# Tuning a nanobody against a molybdopterin oxidoreductase

The target was a molybdopterin oxidoreductase from Bacillota, or possibly one domain of it.

Target sequence: MVQMTCPVCKNRCLLTVEQNGSDILVQGNKCARGELHAREELEGKSKIVTYHASTCFEQVPSVEVKTTSIVPTELVFRLIRLIKKEKITRPMARGEVLLHHPLGLETDVVIDSDALEHLS

Starting nanobody, numbered sequentially along the chain: QVQLQESGGGLVQAGGSLRLSCAASERLSSILSIGWYRQAPGKEREFVATISSEDNMYYADSVKGRFTISRDNAKNTVYLQMNSLKPEDTAVYYCAALVLEYDYYYEYWGQGTQVTVSS

Folding the sequences together gives this model.
């Protein structure tokens, strides 16, 4: 699992983790409060964006996508609207680029699922 | 879940000014970003300006230098100050908010307010 912003604890306490083997793991910090502060600081200014893009395949009507780097928070709404306009019409592998440098950002939006690979 | 109410639209002469307001039903700190889109008759809705929860701002090229977005957290209100208005700015202006909850993005839209700029 790529970096996923996951809510959290009972009210607002959220730890976000990047890990393939576990659902959530926070890396690089030394305590829970430090993790929370760093995450809130990061999410308030920029974040990895995950979303679903539509496909023309009945078996897989949507597929997960993500940005390859962080996106300024003020641009996330516009980015989401661009992803909503996409319709995937061919098999695409995990990591394949759906949108290159959208909004002029130094990031791509890539496929984050194997579901379309298995169609062939 | 988030209700947005626009106000401040109207008729104005070219070169004039208007200030739009958008009152939100939730605290602005709980909204990832909030801003303005506009739609002229027969055209697609287009981006105008946005402000993030951290007061980072972004503007469409067509309005840079003429429009200013701001917010007042105490009033849960976002403003769009529109100066040097042109007939091309005539449109319905919509307030829009993006909320992120449990890895899902929710869009909320206001009803829109008409801005008409006469030549």
């Amino acid at each position: 699992m790529v970096q996923m912003t996951c809510p959290v604890c009972k009210n607002r306490c959220l730890l976000t983790v990047e890990q393939n083997g576990s659902d959530i793991l926070v890396q690089g910090n030394k305590c829970a409060r430090g993790e929370l502060h760093a995450r809130e600081e990061l999410e308030g200014k920029s974040k990895i964006v995950t979303y679903h893009a539509s496909t023309c395949f009945e078996q897989v009507p949507s597929v997960e996508v993500k940005t390859t780097s962080i996106v300024p928070t003020e641009l996330v709404f516009r980015l989401i609207r661009l992803i909503k306009k996409e319709k995937i019409t061919r098999p695409m592998a995990r990591g394949e680029v759906l949108l290159h440098h959208p909004l002029g950002l130094e990031t791509d939006v890539v496929i984050d699922s194997d579901a379309l690979e298995h169609l062939s | 879940q988030v209700q947005l109410q626009e106000s401040g639209g109207g008729l104005v002469q070219a070169g004039g000014s208007l200030r739009l307001s958008c009152a939100a039903s939730e605290r602005l700190s709980s909204i990832l970003s909030i801003g303005w889109y506009r739609q002229a008759p027969g055209k697609e809705r287009e981006f105008v300006a946005t402000i993030s929860s951290e007061d980072n701002m972004y503007y469409a090229d067509s309005v840079k230098g003429r429009f200013t977005i701001s917010r007042d957290n105490a009033k849960n209100t976002v403003y769009l100050q529109m100066n040097s208005l042109k007939p091309e700015d005539t449109a319905v202006y919509y307030c829009a908010a993006l909320v992120l909850e449990y890895d899902y993005y929710y869009e909320y839209w206001g009803q829109g307010t008409q801005v008409t700029v006469s030549s």

Every structure and binding outcome here was predicted by computation, and none was measured.

## Step 1: Position 53

The verdict on tyrosine in place of Ser53, in the binder's CDR2 loop, was reduced predicted binding. Neither this variant nor the starting design could be placed reliably on the target, so contacts could not explain the drop. The starting design remained the reference, meaning the best design so far and the base for the next substitution.

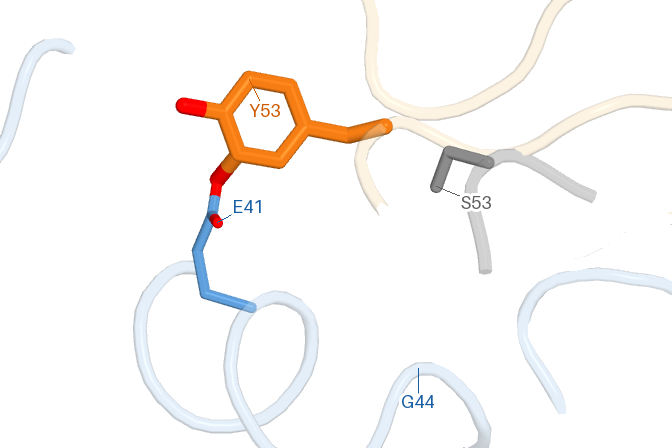
Binder Ser53 (old side chain, gray) and its tyrosine replacement (new, orange), with target Glu41 and Gly44 (blue). In every panel, a dashed line is a polar contact in that particular model; only those that persist from model to model count as bonds in the text.

## Step 2: Positions 32 and 98

Once aspartate in place of Leu32 (CDR1) and methionine in place of Leu98 (CDR3) were introduced, the modelled interaction weakened. One hydrophobic side chain became charged and the other more flexible, but with no trustworthy pose and both changed together, neither could be blamed. Both leucines stayed.

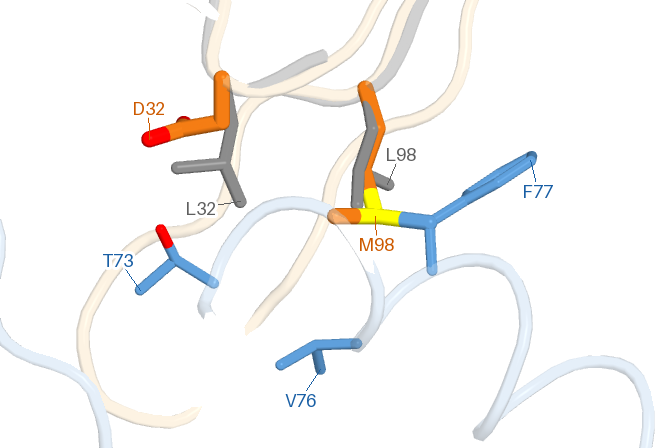
Binder Asp32 and Met98 overlaid with the old leucines, with target Thr73, Val76 and Phe77.

## Step 3: Position 32

Tyrosine in place of Leu32 was predicted to be detrimental to binding, relative to the reference. An aromatic ring in CDR1 left the binder's placement as uncertain as before, with no dependable contacts to interpret. The substitution was dropped.

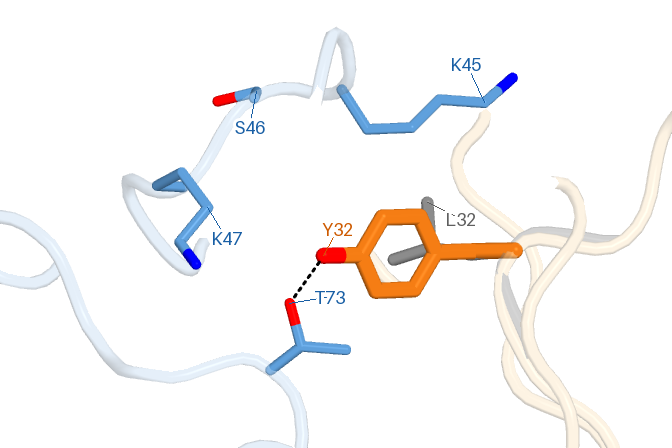
Binder Tyr32 overlaid with the old leucine, with target Lys45, Ser46, Lys47 and Thr73.

## Step 4: Position 105

For tryptophan in place of Tyr105, in CDR3, the computed verdict was reduced binding. The side chain stayed aromatic but grew and lost its hydroxyl. No convincing pose emerged to show which difference mattered, and Tyr105 was retained.

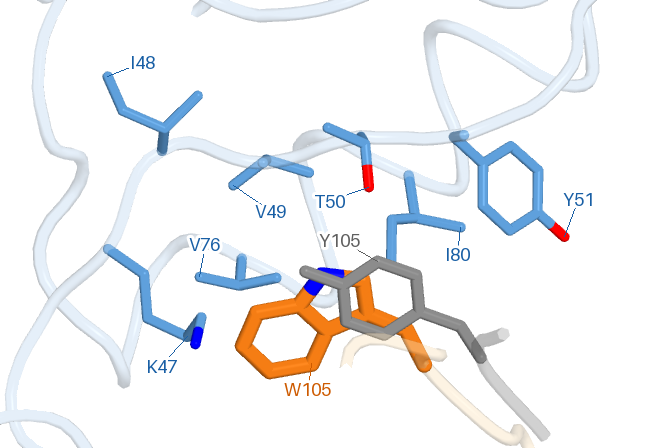
Tryptophan in place of binder Tyr105, with target Lys47 through Tyr51, Val76 and Ile80.

## Step 5: Positions 32 and 56

With isoleucine in place of Leu32 (CDR1) and tyrosine in place of Asn56 (CDR2), the predicted interaction weakened. The first moved a branch point and the second added bulk. The binding geometry was still unresolved, leaving the cause open, and the starting design remained the reference.

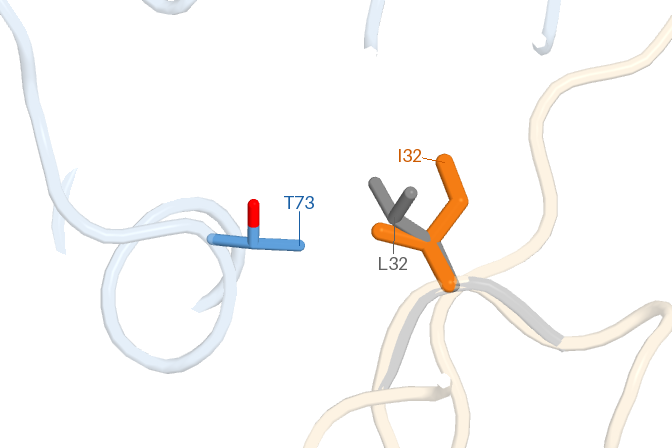
Binder Ile32 overlaid with the old leucine, with target Thr73.

## Step 6: Position 56

Glycine in place of Asn56 was expected to benefit binding, relative to the reference. The nanobody now took up a credible pose, in which Gly56 only grazed Glu74 on a target helix. So faint a contact was unlikely to supply the gain. More plausibly, removing the side chain made room near Glu74, or let CDR2 bend in a way that other residues resist. This design became the reference.

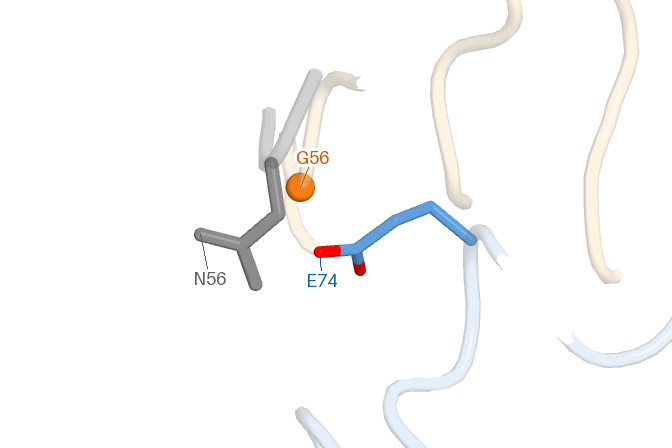
Glycine in place of binder Asn56, with target Glu74.

## Step 7: Position 98

The verdict on isoleucine in place of Leu98 was reduced predicted binding. In the reference, this CDR3 leucine rested against target Val76, Phe77 and Ile80, a hydrophobic helical patch. With isoleucine, the pose became unreliable. The two side chains are equal in size and similarly greasy, which suggested that shape mattered: isoleucine branches closer to the backbone and may have fitted less well. Leu98 stayed.

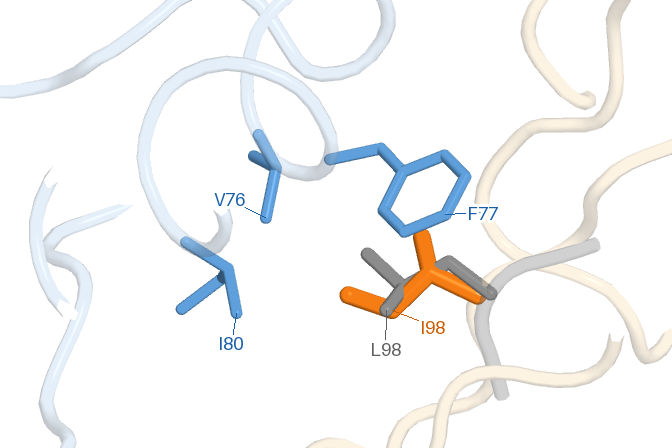
Isoleucine in place of binder Leu98, with target Val76, Phe77 and Ile80.

## Step 8: Position 54

Once valine was introduced in place of Glu54, in CDR2, the modelled interaction strengthened. Both residues lay against Gly44 and Lys45 in a target loop, so no new partner explained the gain. Although glutamate beside lysine looks attractive, a neutral side chain may have settled more easily against the loop's backbone and the lysine's hydrocarbon stem, having no charge to pull out of water. Val54 was carried forward.

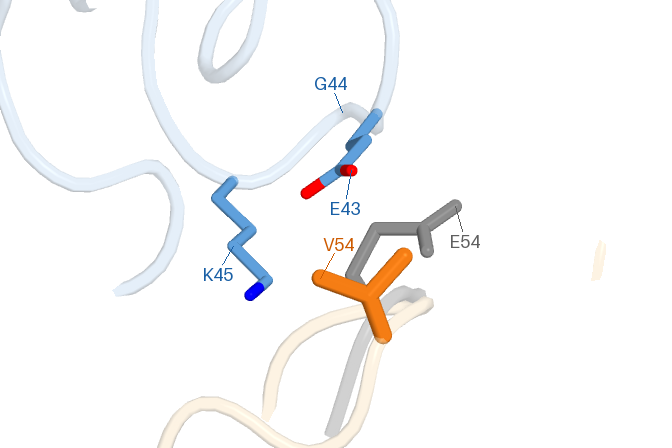
Valine in place of binder Glu54, with target Glu43, Gly44 and Lys45.

## Step 9: Positions 57 and 106

Threonine in place of Met57 (CDR2), together with glutamate in place of Tyr106 (CDR3), was predicted to be beneficial for binding. Residue 57 just brushed target Glu74 before and after, and residue 106 had no consistent partner in either form. The contacts therefore did not explain the improvement, and neither substitution could be credited alone. Both entered the reference.

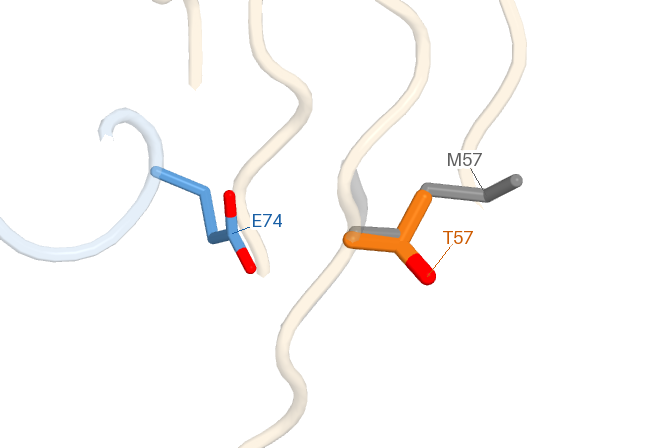
Threonine in place of binder Met57, with target Glu74.

## Step 10: Position 54

For tyrosine in place of Val54, the computed verdict was essentially unchanged binding. The ring met target Gly44 and Lys45, just as valine had. Similar results from such differently sized residues fitted the idea that shedding glutamate's charge had mattered more than a precise shape. Val54 was kept.

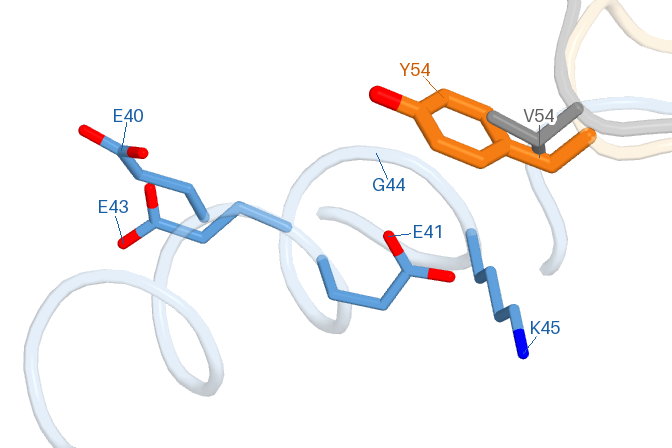
Tyrosine in place of binder Val54, with target Glu40, Glu41, Glu43, Gly44 and Lys45.

## Step 11: Position 56

Once histidine stood in place of Gly56, the predicted interaction weakened sharply. Where glycine had skimmed target Glu74, histidine pressed against it. The pose shifted, and the binder's framework residue Tyr37 picked up a contact with target Arg81. Added contact was no guarantee of a better design: the ring probably pushed the nanobody out of a more favorable position. Gly56 stayed.

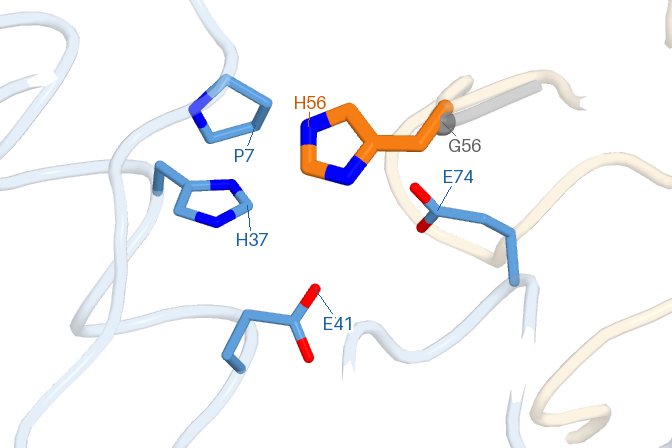
Binder His56 overlaid with the old glycine, with target Pro7, His37, Glu41 and Glu74.

## Step 12: Positions 98 and 105

Valine in place of Leu98 and leucine in place of Tyr105 were together predicted to be highly detrimental to binding. In the reference, Leu98 sat against target Val76 and Phe77, while Tyr105 spanned from the target's strand (Tyr51 and nearby Val49) to its helix (Val76 and Ile80). Shrinking both CDR3 side chains left no dependable pose, perhaps because they no longer covered this hydrophobic surface. The pair was discarded.

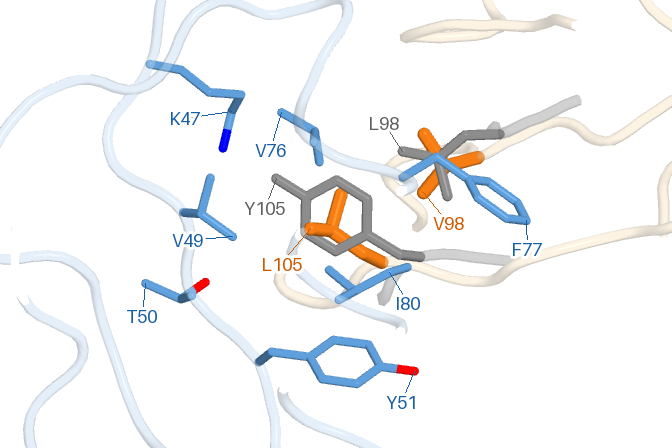
Valine and leucine in place of binder Leu98 and Tyr105, with target residues including Val49, Tyr51, Val76, Phe77 and Ile80.

## Step 13: Positions 50 and 98

The verdict on proline in place of the binder's Thr50 (CDR2) and phenylalanine in place of Leu98 was greatly reduced predicted binding. The threonine had contacted target Glu74, and the leucine target Val76 and Phe77, but the variant could not be placed with confidence. Proline may have distorted the backbone, or phenylalanine may have crowded the helix. The step could not separate these possibilities, and the reference stood.

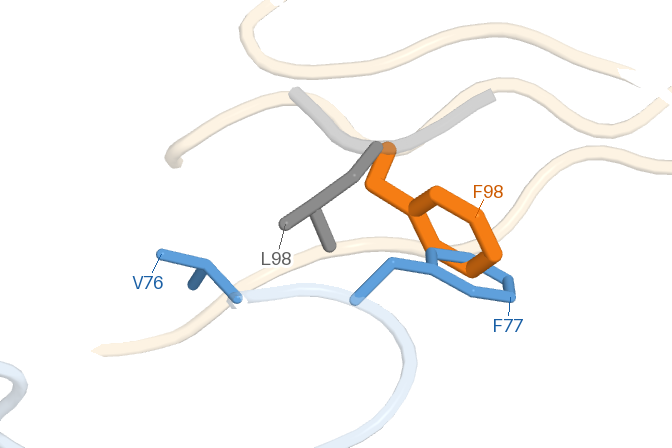
Phenylalanine in place of binder Leu98, overlaid on the earlier pose, with target Val76 and Phe77.

## Step 14: Positions 33 and 97

Once threonines were introduced in place of Ser33 (CDR1) and Ala97 (CDR3), the modelled interaction weakened greatly. Ser33 had lightly touched target Thr73 and Phe77, whereas Thr33 leaned on target Thr73 and Glu74. Residue 97 kept its glancing contact with Phe77. There may have been little room for extra branching so near the helix, though neither substitution was tested alone. Both were dropped.

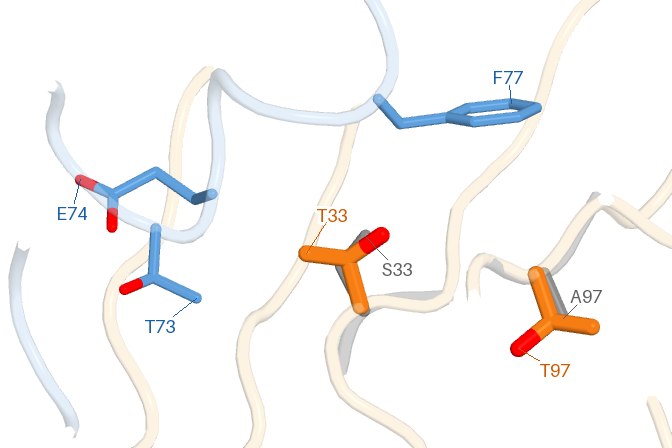
Threonines in place of binder Ser33 and Ala97, with target Thr73, Glu74 and Phe77.

## Step 15: Positions 53 and 103

Tyrosine in place of Ser53 (CDR2), with glycine in place of Asp103 (CDR3), was expected to benefit binding. Serine had lacked a stable partner, while tyrosine reached target Gly44 and Thr73, and the binder's Leu32 lost its own contact with Thr73. Residue 103 made no lasting contact either way. Both substitutions joined the reference.

The same tyrosine had fared worse in step 1. It may have needed the pose established since then, or the gain may have come from glycine loosening CDR3.

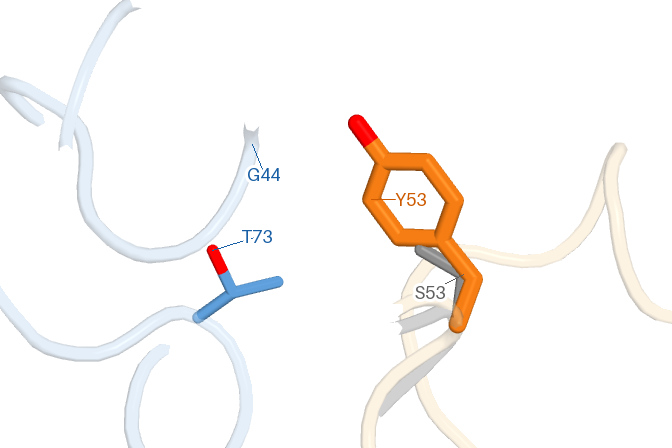
Tyrosine in place of binder Ser53, with target Gly44 and Thr73.

## Step 16: Position 58

For alanine in place of Tyr58, in CDR2, the verdict was roughly unchanged predicted binding. The tyrosine had rested on target Leu75, while alanine only brushed Leu75 and Glu74. Losing the ring at so little cost suggested that this contact contributed little overall. The reference kept Tyr58.

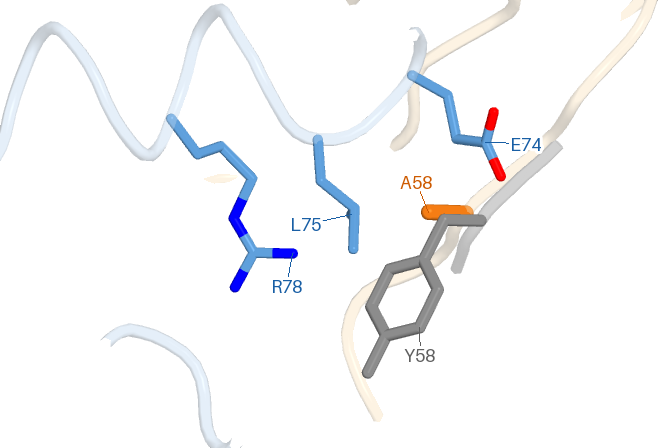
Alanine in place of binder Tyr58, with target Glu74, Leu75 and Arg78.

## Step 17: Positions 53 and 97

With asparagine in place of Tyr53 and glycine in place of Ala97, the modelled interaction persisted almost unaltered. Asn53 gave up target Gly44 and scarcely reached Thr73, while residue 97 still skimmed target Phe77. The binder's Leu32 gained a contact with target Lys47, which may have compensated. A ring at position 53 thus seemed dispensable, at least in this pairing. Neither substitution was adopted.

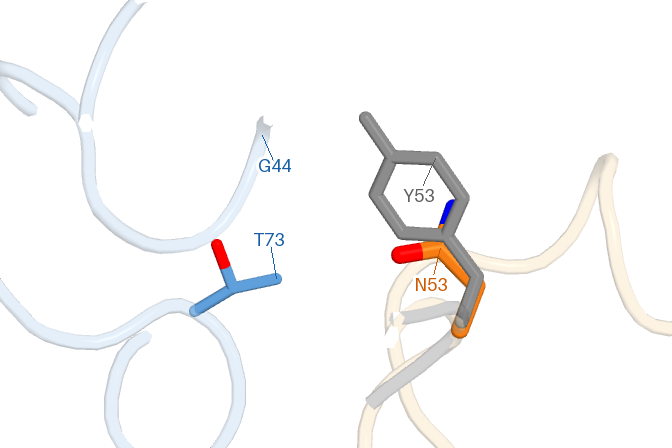
Asparagine in place of binder Tyr53, with target Gly44 and Thr73.

## Step 18: Position 105

Leucine in place of Tyr105 was predicted to be strongly detrimental to binding, relative to the reference. The tyrosine had nestled among target Val49, Tyr51, Val76 and Ile80, and without it no reliable pose remained. This isolated one half of step 12 and showed it could do severe harm with Leu98 intact. Hydrophobicity alone seemed insufficient, so tyrosine's reach, flat ring or hydroxyl probably mattered. Tyr105 stayed.

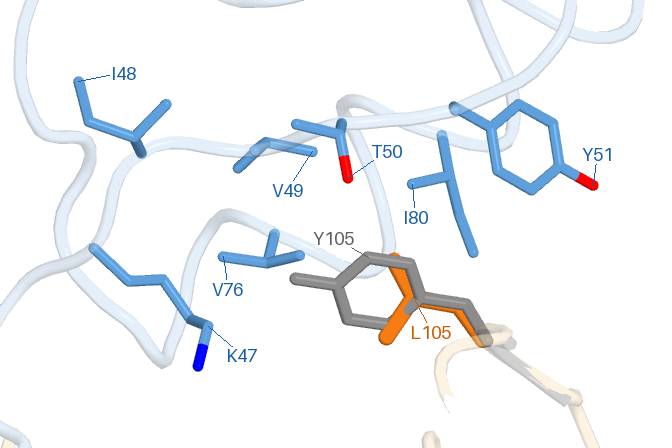
Leucine in place of binder Tyr105, overlaid on the earlier pose, with target Lys47 through Tyr51, Val76 and Ile80.

## Step 19: Positions 53 and 56

The verdict on serine in place of Tyr53 and asparagine in place of Gly56, both starting residues, was greatly reduced predicted binding. Ser53 lost target Thr73 and only grazed Gly44, while Asn56 bore against target Glu74, as histidine had. Steps 6, 11 and 17 made position 56 the likelier cause, though this pair could not prove it. The reference was retained.

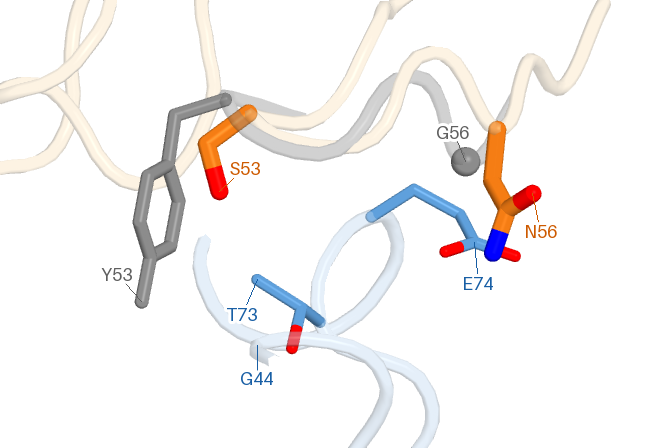
Serine and asparagine in place of binder Tyr53 and Gly56, with target Gly44, Thr73 and Glu74.

## The resulting design

The best design overall came from step 15. It differed from the start by Tyr53, Val54, Gly56, Thr57, Gly103 and Glu106. Its predicted binding was far better than the starting design's, although confidence in the modelled interface was only moderate.

Final sequence: QVQLQESGGGLVQAGGSLRLSCAASERLSSILSIGWYRQAPGKEREFVATISYVDGTYYADSVKGRFTISRDNAKNTVYLQMNSLKPEDTAVYYCAALVLEYGYYEEYWGQGTQVTVSS

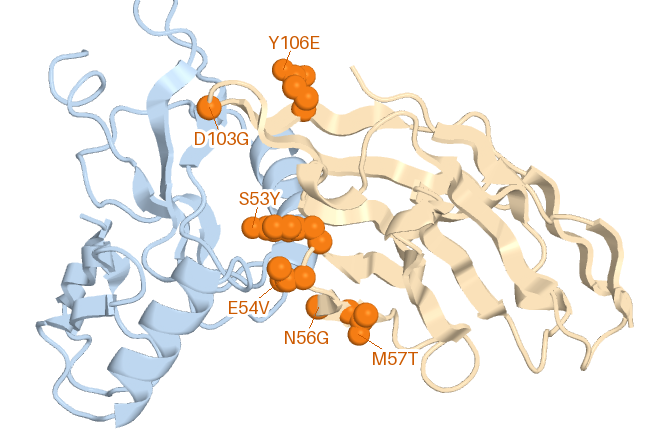
The final complex, with the target pale blue, the binder pale orange and the side chains that differ from the start as orange spheres.

## What this target wants from a binder

The predictions favored a CDR3 closely fitted to the target's hydrophobic patch. That meant leucine at binder position 98, against target Val76 and Phe77, and tyrosine at 105, against target Val49, Tyr51, Val76 and Ile80. The binder's Tyr37, Ala96, Glu107 and Trp109 also gathered around Phe77. Along the same helix, Glu107 formed salt bridges with target Arg81 and Lys84, while framework residues Trp109 and Phe47 met target Arg81 and Arg78, respectively. These supporting residues were never varied, so their importance was inferred from the structure alone.

In CDR2, the predictions favored glycine at 56, beside target Glu74, and an uncharged residue such as valine or tyrosine at 54, against target Gly44 and Lys45. Binder Thr50 and Ser52 supplied small polar side chains against Glu74, while positions 53 and 58 appeared more forgiving.

The models argued against asparagine or histidine at 56, glutamate at 54, isoleucine at 98 and leucine at 105. Tryptophan at 105 also fared worse, though only in the uncertain starting design. Proline at 50, valine or phenylalanine at 98, and threonine at 33 and 97 appeared only in unfavorable pairs, so they earned caution without individual blame.